# Fitting an antibody Fv to a bacterial J domain

An arginine flanked by lysine, glutamate, aspartate and methionine side chains marks the largely helical site on this target, a bacterial J domain-containing protein. Everything here, structures and binding outcomes alike, was predicted by computer rather than measured.

Target: MNHINRCYEILGLQPGVTLEQVKQAYRDLTMVWHPDRFSHNPRLQEKAQEELKKINEAYEVLKSSTFSASANTHSSSSASSTDERSDSQKTRQSNSY

Starting Fv: VH: QVQLLQGGAGLLKPSETLSLTCAVYGGSVSSYLLSWIRQPPGKGLEWIGEIYPFVSPDYNPSLESRISISVDTSKNQVFLRVRFVTAADTAVYFCSGQNVTRSSIYALDIWGQGTMVTVSS VL: DIVMTQSPLSLPVTPGEPASISCRSSQSLLNSNGNNLLVWYLQKPGQAPHLLIYLASNRASGVPGRFSGSGSGTDFTLKISRVEVEDVGVYYCMQLYGISLTFGQGTKLEIK

Binder residues carry H: or L: for the heavy or light chain, numbered sequentially rather than by an antibody scheme. Unprefixed residues are the target's, so R27 is that arginine and H34 is a target histidine. Each mutant was built on and compared with the best design so far, called the template.

## 1. H:L33M

H:L33, in CDR-H1, packed against R27. The interaction with the target was predicted to benefit from methionine, and this mutant became the template. H:M33 kept R27 and added Y26 and T30, probably because a longer, unbranched side chain could settle further along the helix.

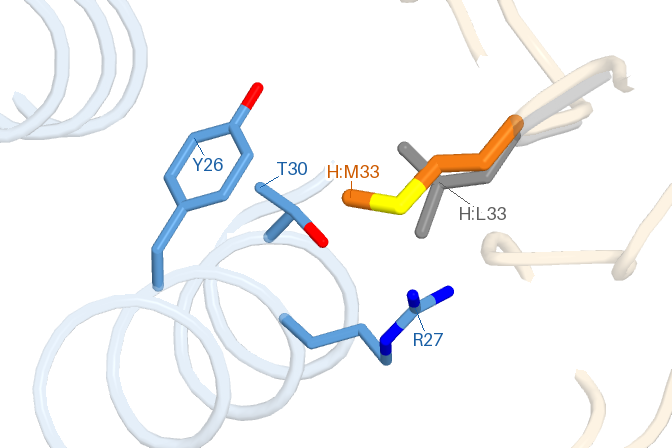
H:L33M beside Y26, R27 and T30, with the old side chain gray, the new one orange and target residues blue. The close-ups each come from a single predicted structure, whose polar contacts are dashed; the description keeps to bonds found in a majority of the models.

## 2. H:D58L

H:D58, in CDR-H2, formed salt bridges with K23 and K63 and a hydrogen bond with Y59. The leucine variant was predicted to bind far worse and was dropped. No reliable binding pose emerged. Leucine is close to aspartate in shape, but presumably left two lysines and a hydroxyl without their partner.

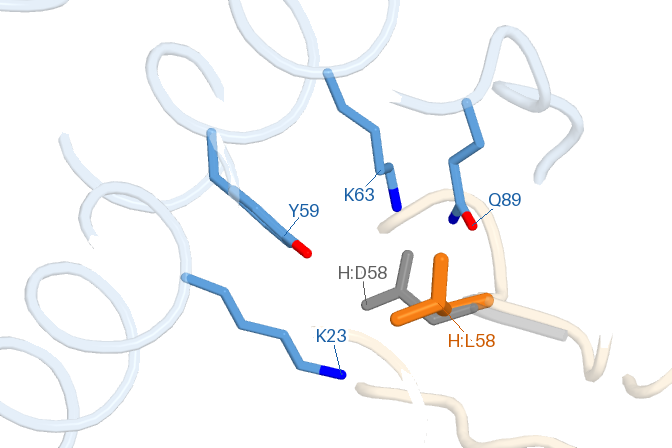
H:D58L laid onto the template's pose, near K23, Y59 and K63.

## 3. H:F54Y

H:F54, also in CDR-H2, only grazed N56. With tyrosine there, computed affinity was conserved, and the template stayed. The pose shifted and the ring brushed N56 and S96, but the added hydroxyl apparently found no useful partner.

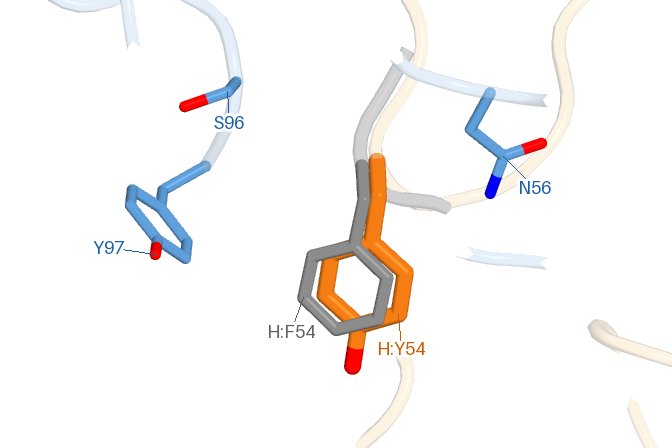
H:F54Y with the target's N56, S96 and Y97.

## 4. H:Y106K

H:Y106, in CDR-H3, lay against R27 and M31 and hydrogen-bonded to D28. The model suggested that lysine hindered recognition, so it was not kept. H:K106 made a salt bridge with D28, but the packing disappeared and the pose moved. On this template, the new charge pair seemingly did not make up for those changes.

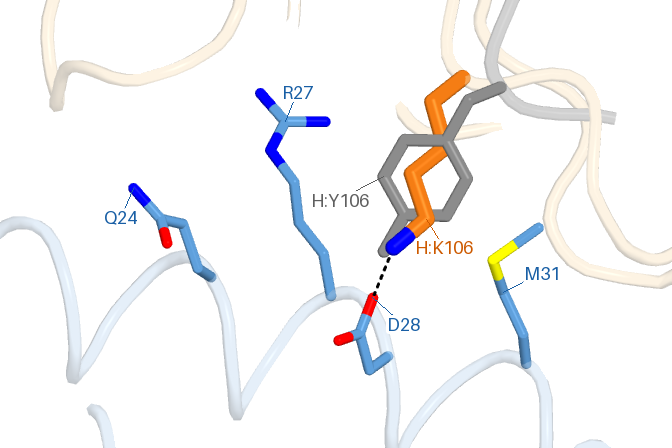
H:Y106K among Q24, R27, D28 and M31.

## 5. H:D58I

This mutant put isoleucine in place of the aspartate linking K23, K63 and Y59. The predicted interaction suffered badly, and H:D58 stayed. As with leucine, the model could not place the Fv with confidence. Two differently branched hydrocarbons giving the same result pointed to the missing carboxylate as the likely cause.

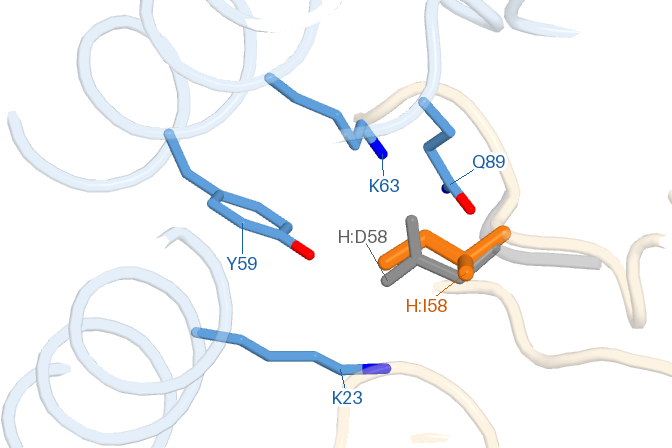
H:D58I overlaid on the template's pose, with K23, Y59 and K63.

## 6. H:P57T

H:P57, in CDR-H2, had only glancing contact with K63 and S94. The threonine variant was modelled as binding far worse and was discarded. It had no dependable pose, which such light contacts do not explain. Proline restricts the backbone, so it may have positioned its neighbours: H:D58, and H:S56, which hydrogen-bonded to E60 and K63.

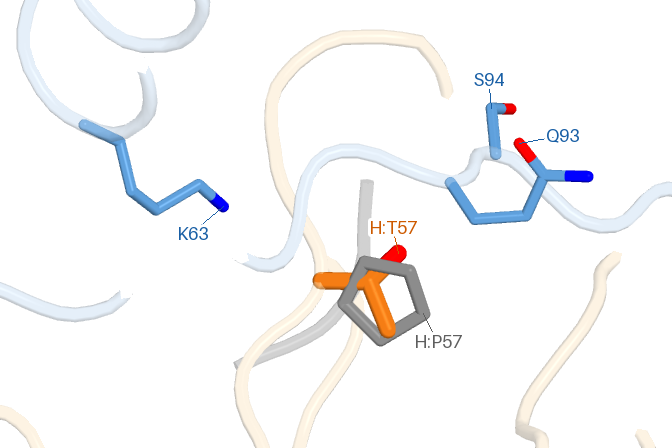
H:P57T placed on the template's pose, near K63, Q93 and S94.

## 7. H:P57Y and L:L96W

Here tyrosine replaced the proline skimming K63 and S94, while tryptophan replaced a CDR-L3 leucine that just reached R27. Together they severely compromised predicted affinity, and neither was retained. Again no convincing complex formed. Losing the proline could have been enough, given the threonine result, but the two mutations could not be separated.

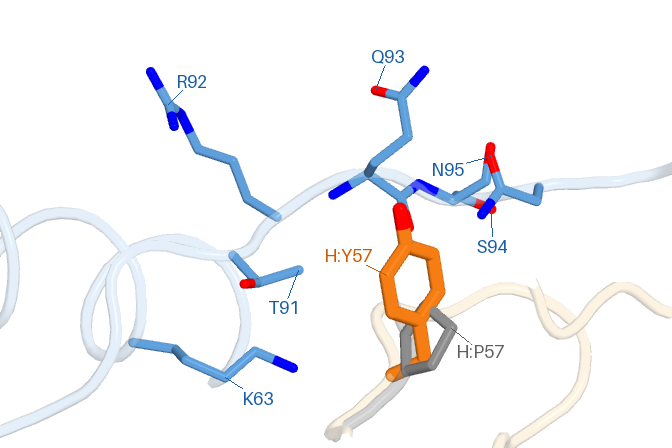
H:P57Y from the double mutant, laid onto the template's pose near K63 and T91 through N95.

## 8. H:Q98L

H:Q98, at the base of CDR-H3, both hydrogen-bonded to R27 and packed against it. The model suggested that leucine enhanced recognition, making this the new template.

H:L98 kept only the packing. R27 also lost its salt bridge with H:E50 and gained a hydrogen bond to the backbone of L:L96. Arginine has a greasy stem and a charged tip, and this arrangement may have suited both, with hydrocarbon alongside and a backbone partner at the end.

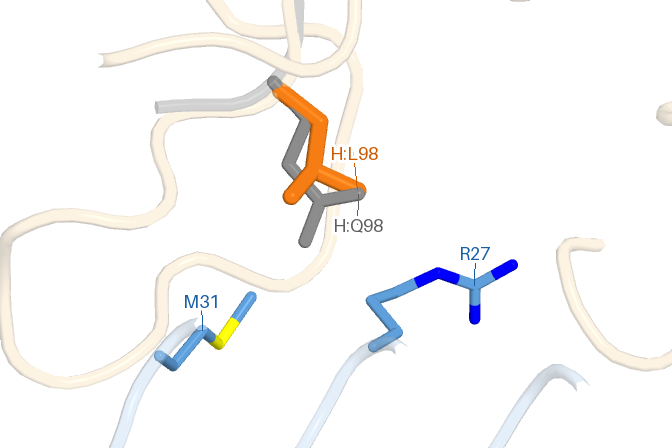
H:Q98L next to R27 and M31.

## 9. L:Y97F

L:Y97, in CDR-L3, rested on E20 and Q24, with a backbone hydrogen bond to Q24. The computed interaction was essentially unaffected by phenylalanine, so tyrosine stayed. All those contacts survived a shift in pose, suggesting that the hydroxyl contributed little.

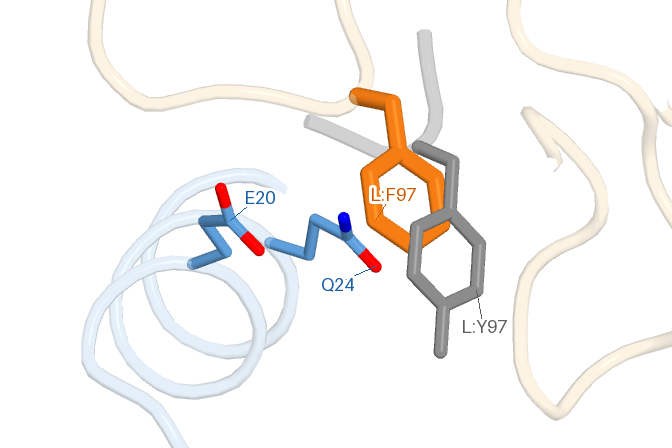
L:Y97F against E20 and Q24.

## 10. H:V100A

In the template, H:V100 of CDR-H3 packed on T30 and M31. The alanine variant was predicted to bind worse and was set aside. Its methyl group only brushed T30, M31 and H34. A hydrogen bond appeared between H:S31 and D36, but apparently could not offset the lost hydrophobic packing.

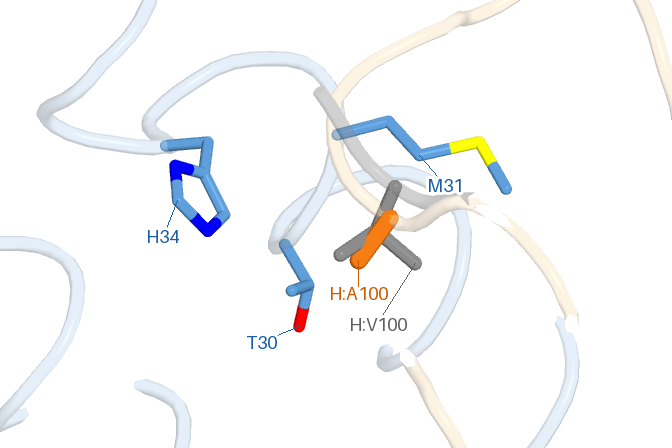
H:V100A by T30, M31 and H34, with the template laid onto the mutant's pose.

## 11. L:L37S

L:L37, in CDR-L1, leaned on Q24. Serine left the modelled affinity about where it was, and the template was unchanged. L:S37 made no lasting contact, and the pose shifted. R27 gained packing from L:L96 and a backbone hydrogen bond from L:G98, while H:V55 lost Y59 and L:I99 lost its backbone bond to K23. These changes may have roughly cancelled.

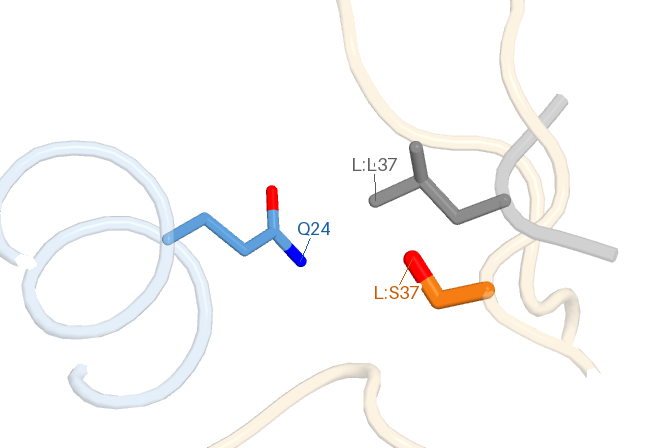
L:L37S and the nearby Q24.

## 12. H:V100L

This time the valine on T30 and M31 became leucine. The model indicated no real effect on recognition, so valine remained. H:L100 held both contacts and extended to H34. The H:S31 bond to D36 appeared again, but H:Y52 lost its hydrogen bond to H34. Taken with alanine, this suggested that valine supplied enough bulk and that more earned nothing.

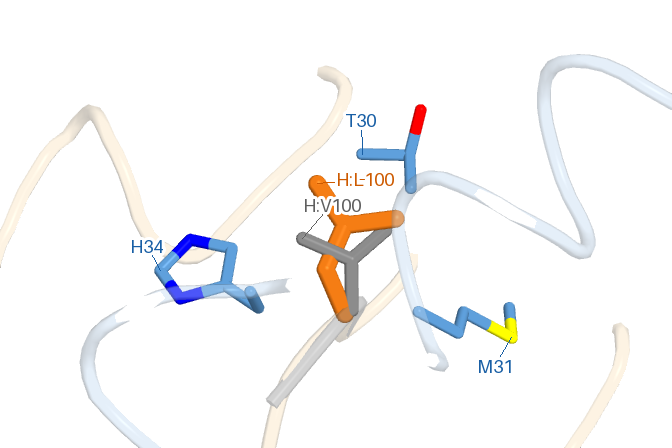
H:V100L by T30, M31 and H34, with the template superposed on the mutant's pose.

## 13. H:S104T and H:Y106K

Both positions lay in CDR-H3, where H:S104 had no stable contact and H:Y106 engaged R27, D28 and M31. The predicted interaction was largely unaffected, and the pair was not adopted. Neither new residue touched the target consistently. The contacts do not explain why lysine was tolerated here but not in mutant 4, and both the template and position 104 differed between them.

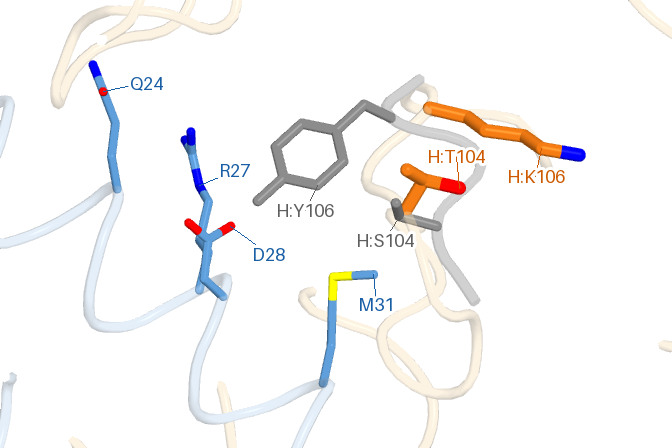
H:S104T and H:Y106K, shown with Q24, R27, D28 and M31.

## 14. H:F54Y and H:S104G

H:F54 sat at the fringe of N56, and H:S104 had no steady partner. The double mutant was predicted to bind better and became the template. H:Y54 still only grazed N56, while H:G104 lightly touched M31, too little to explain the gain. Glycine may have let CDR-H3 relax. However, it was never tested alone, and H:F54Y had been neutral only on an older template, so the credit belongs to the pair.

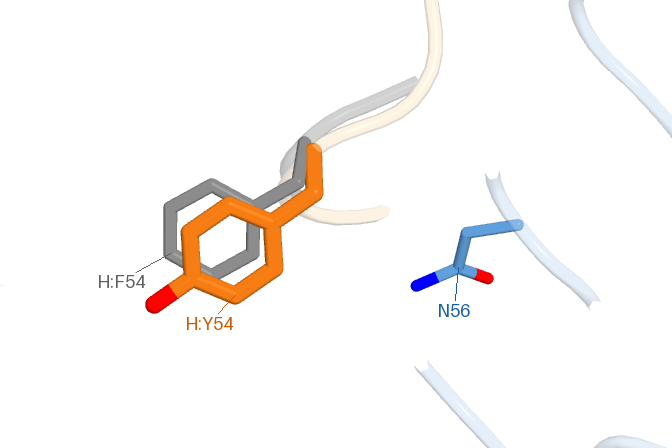
H:F54Y from the double mutant beside N56, with the previous template laid onto the new pose.

## 15. H:Y106N

Asparagine replaced the tyrosine that covered R27 and M31 and bonded to D28. Computed affinity was roughly conserved, and the mutation was not carried forward. The pose moved, leaving H:N106 in faint contact with all three. As in mutant 13, the ring appeared dispensable on a later template.

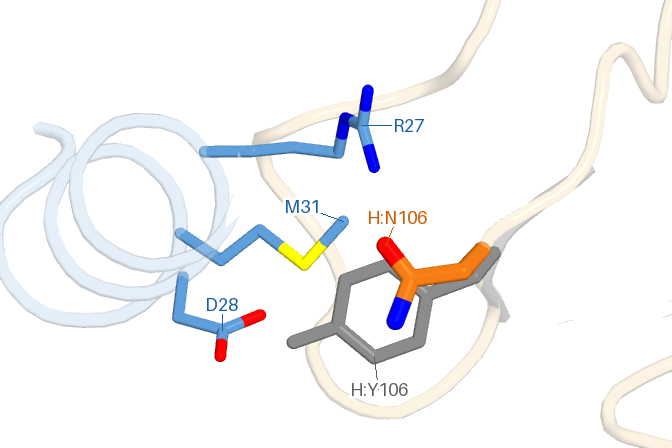
H:Y106N facing R27, D28 and M31.

## 16. H:P53S

H:P53, in CDR-H2, made marginal contact with N56. The model suggested that serine left recognition much the same, so the template stood. H:S53 was just as peripheral, although H:Y54 now packed on N56. Unlike H:P57, this proline did not seem necessary for holding the loop.

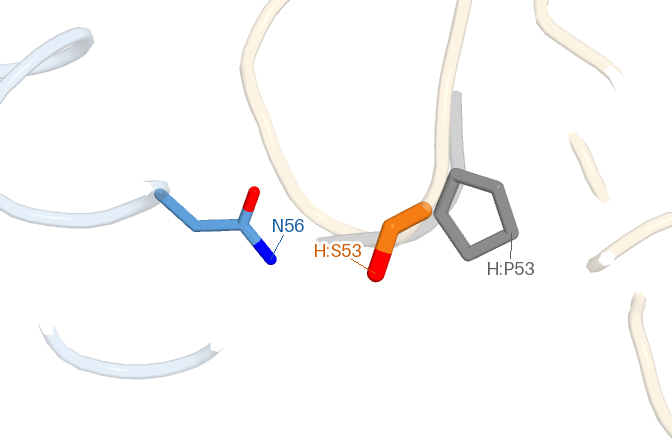
H:P53S close to N56.

## 17. H:R102K

H:R102, in CDR-H3, scarcely reached M31. The modelled interaction was about the same with lysine, and arginine was kept. H:K102 made the same slight contact, as might be expected when the charge is preserved and the side chain hardly meets the target.

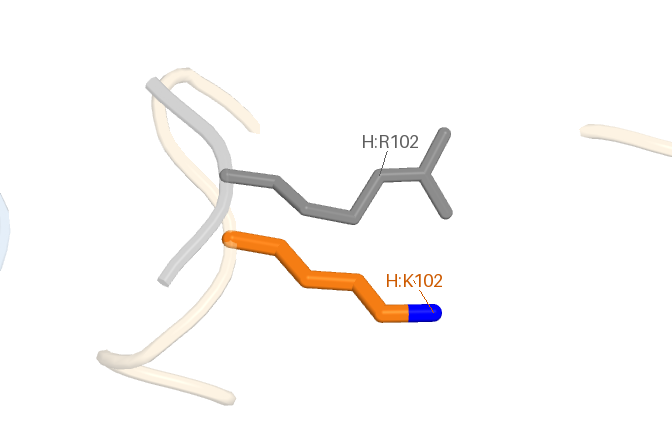
H:R102K, with no target residue close enough to be drawn.

## What this target wants

The best design was mutant 14, carrying H:L33M, H:F54Y, H:Q98L and H:S104G. It was predicted to bind far better than the starting Fv, although confidence in its interface was only moderate.

Final Fv: VH: QVQLLQGGAGLLKPSETLSLTCAVYGGSVSSYMLSWIRQPPGKGLEWIGEIYPYVSPDYNPSLESRISISVDTSKNQVFLRVRFVTAADTAVYFCSGLNVTRSGIYALDIWGQGTMVTVSS VL: DIVMTQSPLSLPVTPGEPASISCRSSQSLLNSNGNNLLVWYLQKPGQAPHLLIYLASNRASGVPGRFSGSGSGTDFTLKISRVEVEDVGVYYCMQLYGISLTFGQGTKLEIK

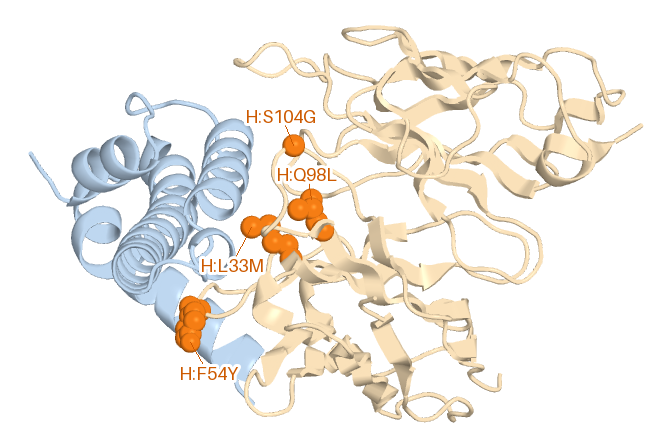
The final complex, with the target pale blue, the binder pale orange and the side chains changed from the start as orange spheres.

The predictions favor aspartate at H:58, facing K23, K63 and Y59, with proline before it at H:57. Along the helix bearing Y26, R27, T30 and M31, they favor nonpolar side chains: methionine at H:33, leucine at H:98 and something of valine or leucine size at H:100. Tyrosine at H:54 and glycine at H:104 are supported as a pair.

Either phenylalanine or tyrosine served at L:97, over E20 and Q24. The substitutions tried at H:53, H:102 and L:37 made little predicted difference, and the value of tyrosine at H:106 varied with context. Other contacts were never tested by mutation, including H:E50 with K23, H:S56 with E60 and K63, H:Y52 and H:T101 with H34, and L:I99 with L19, E20 and K23.

The predictions argue against putting a hydrocarbon between the two lysines, replacing H:P57 or trimming H:100 to alanine. They also caution against judging a mutation by its polar bonds alone, since one mutant gained a salt bridge and fared worse, while another lost one and fared better.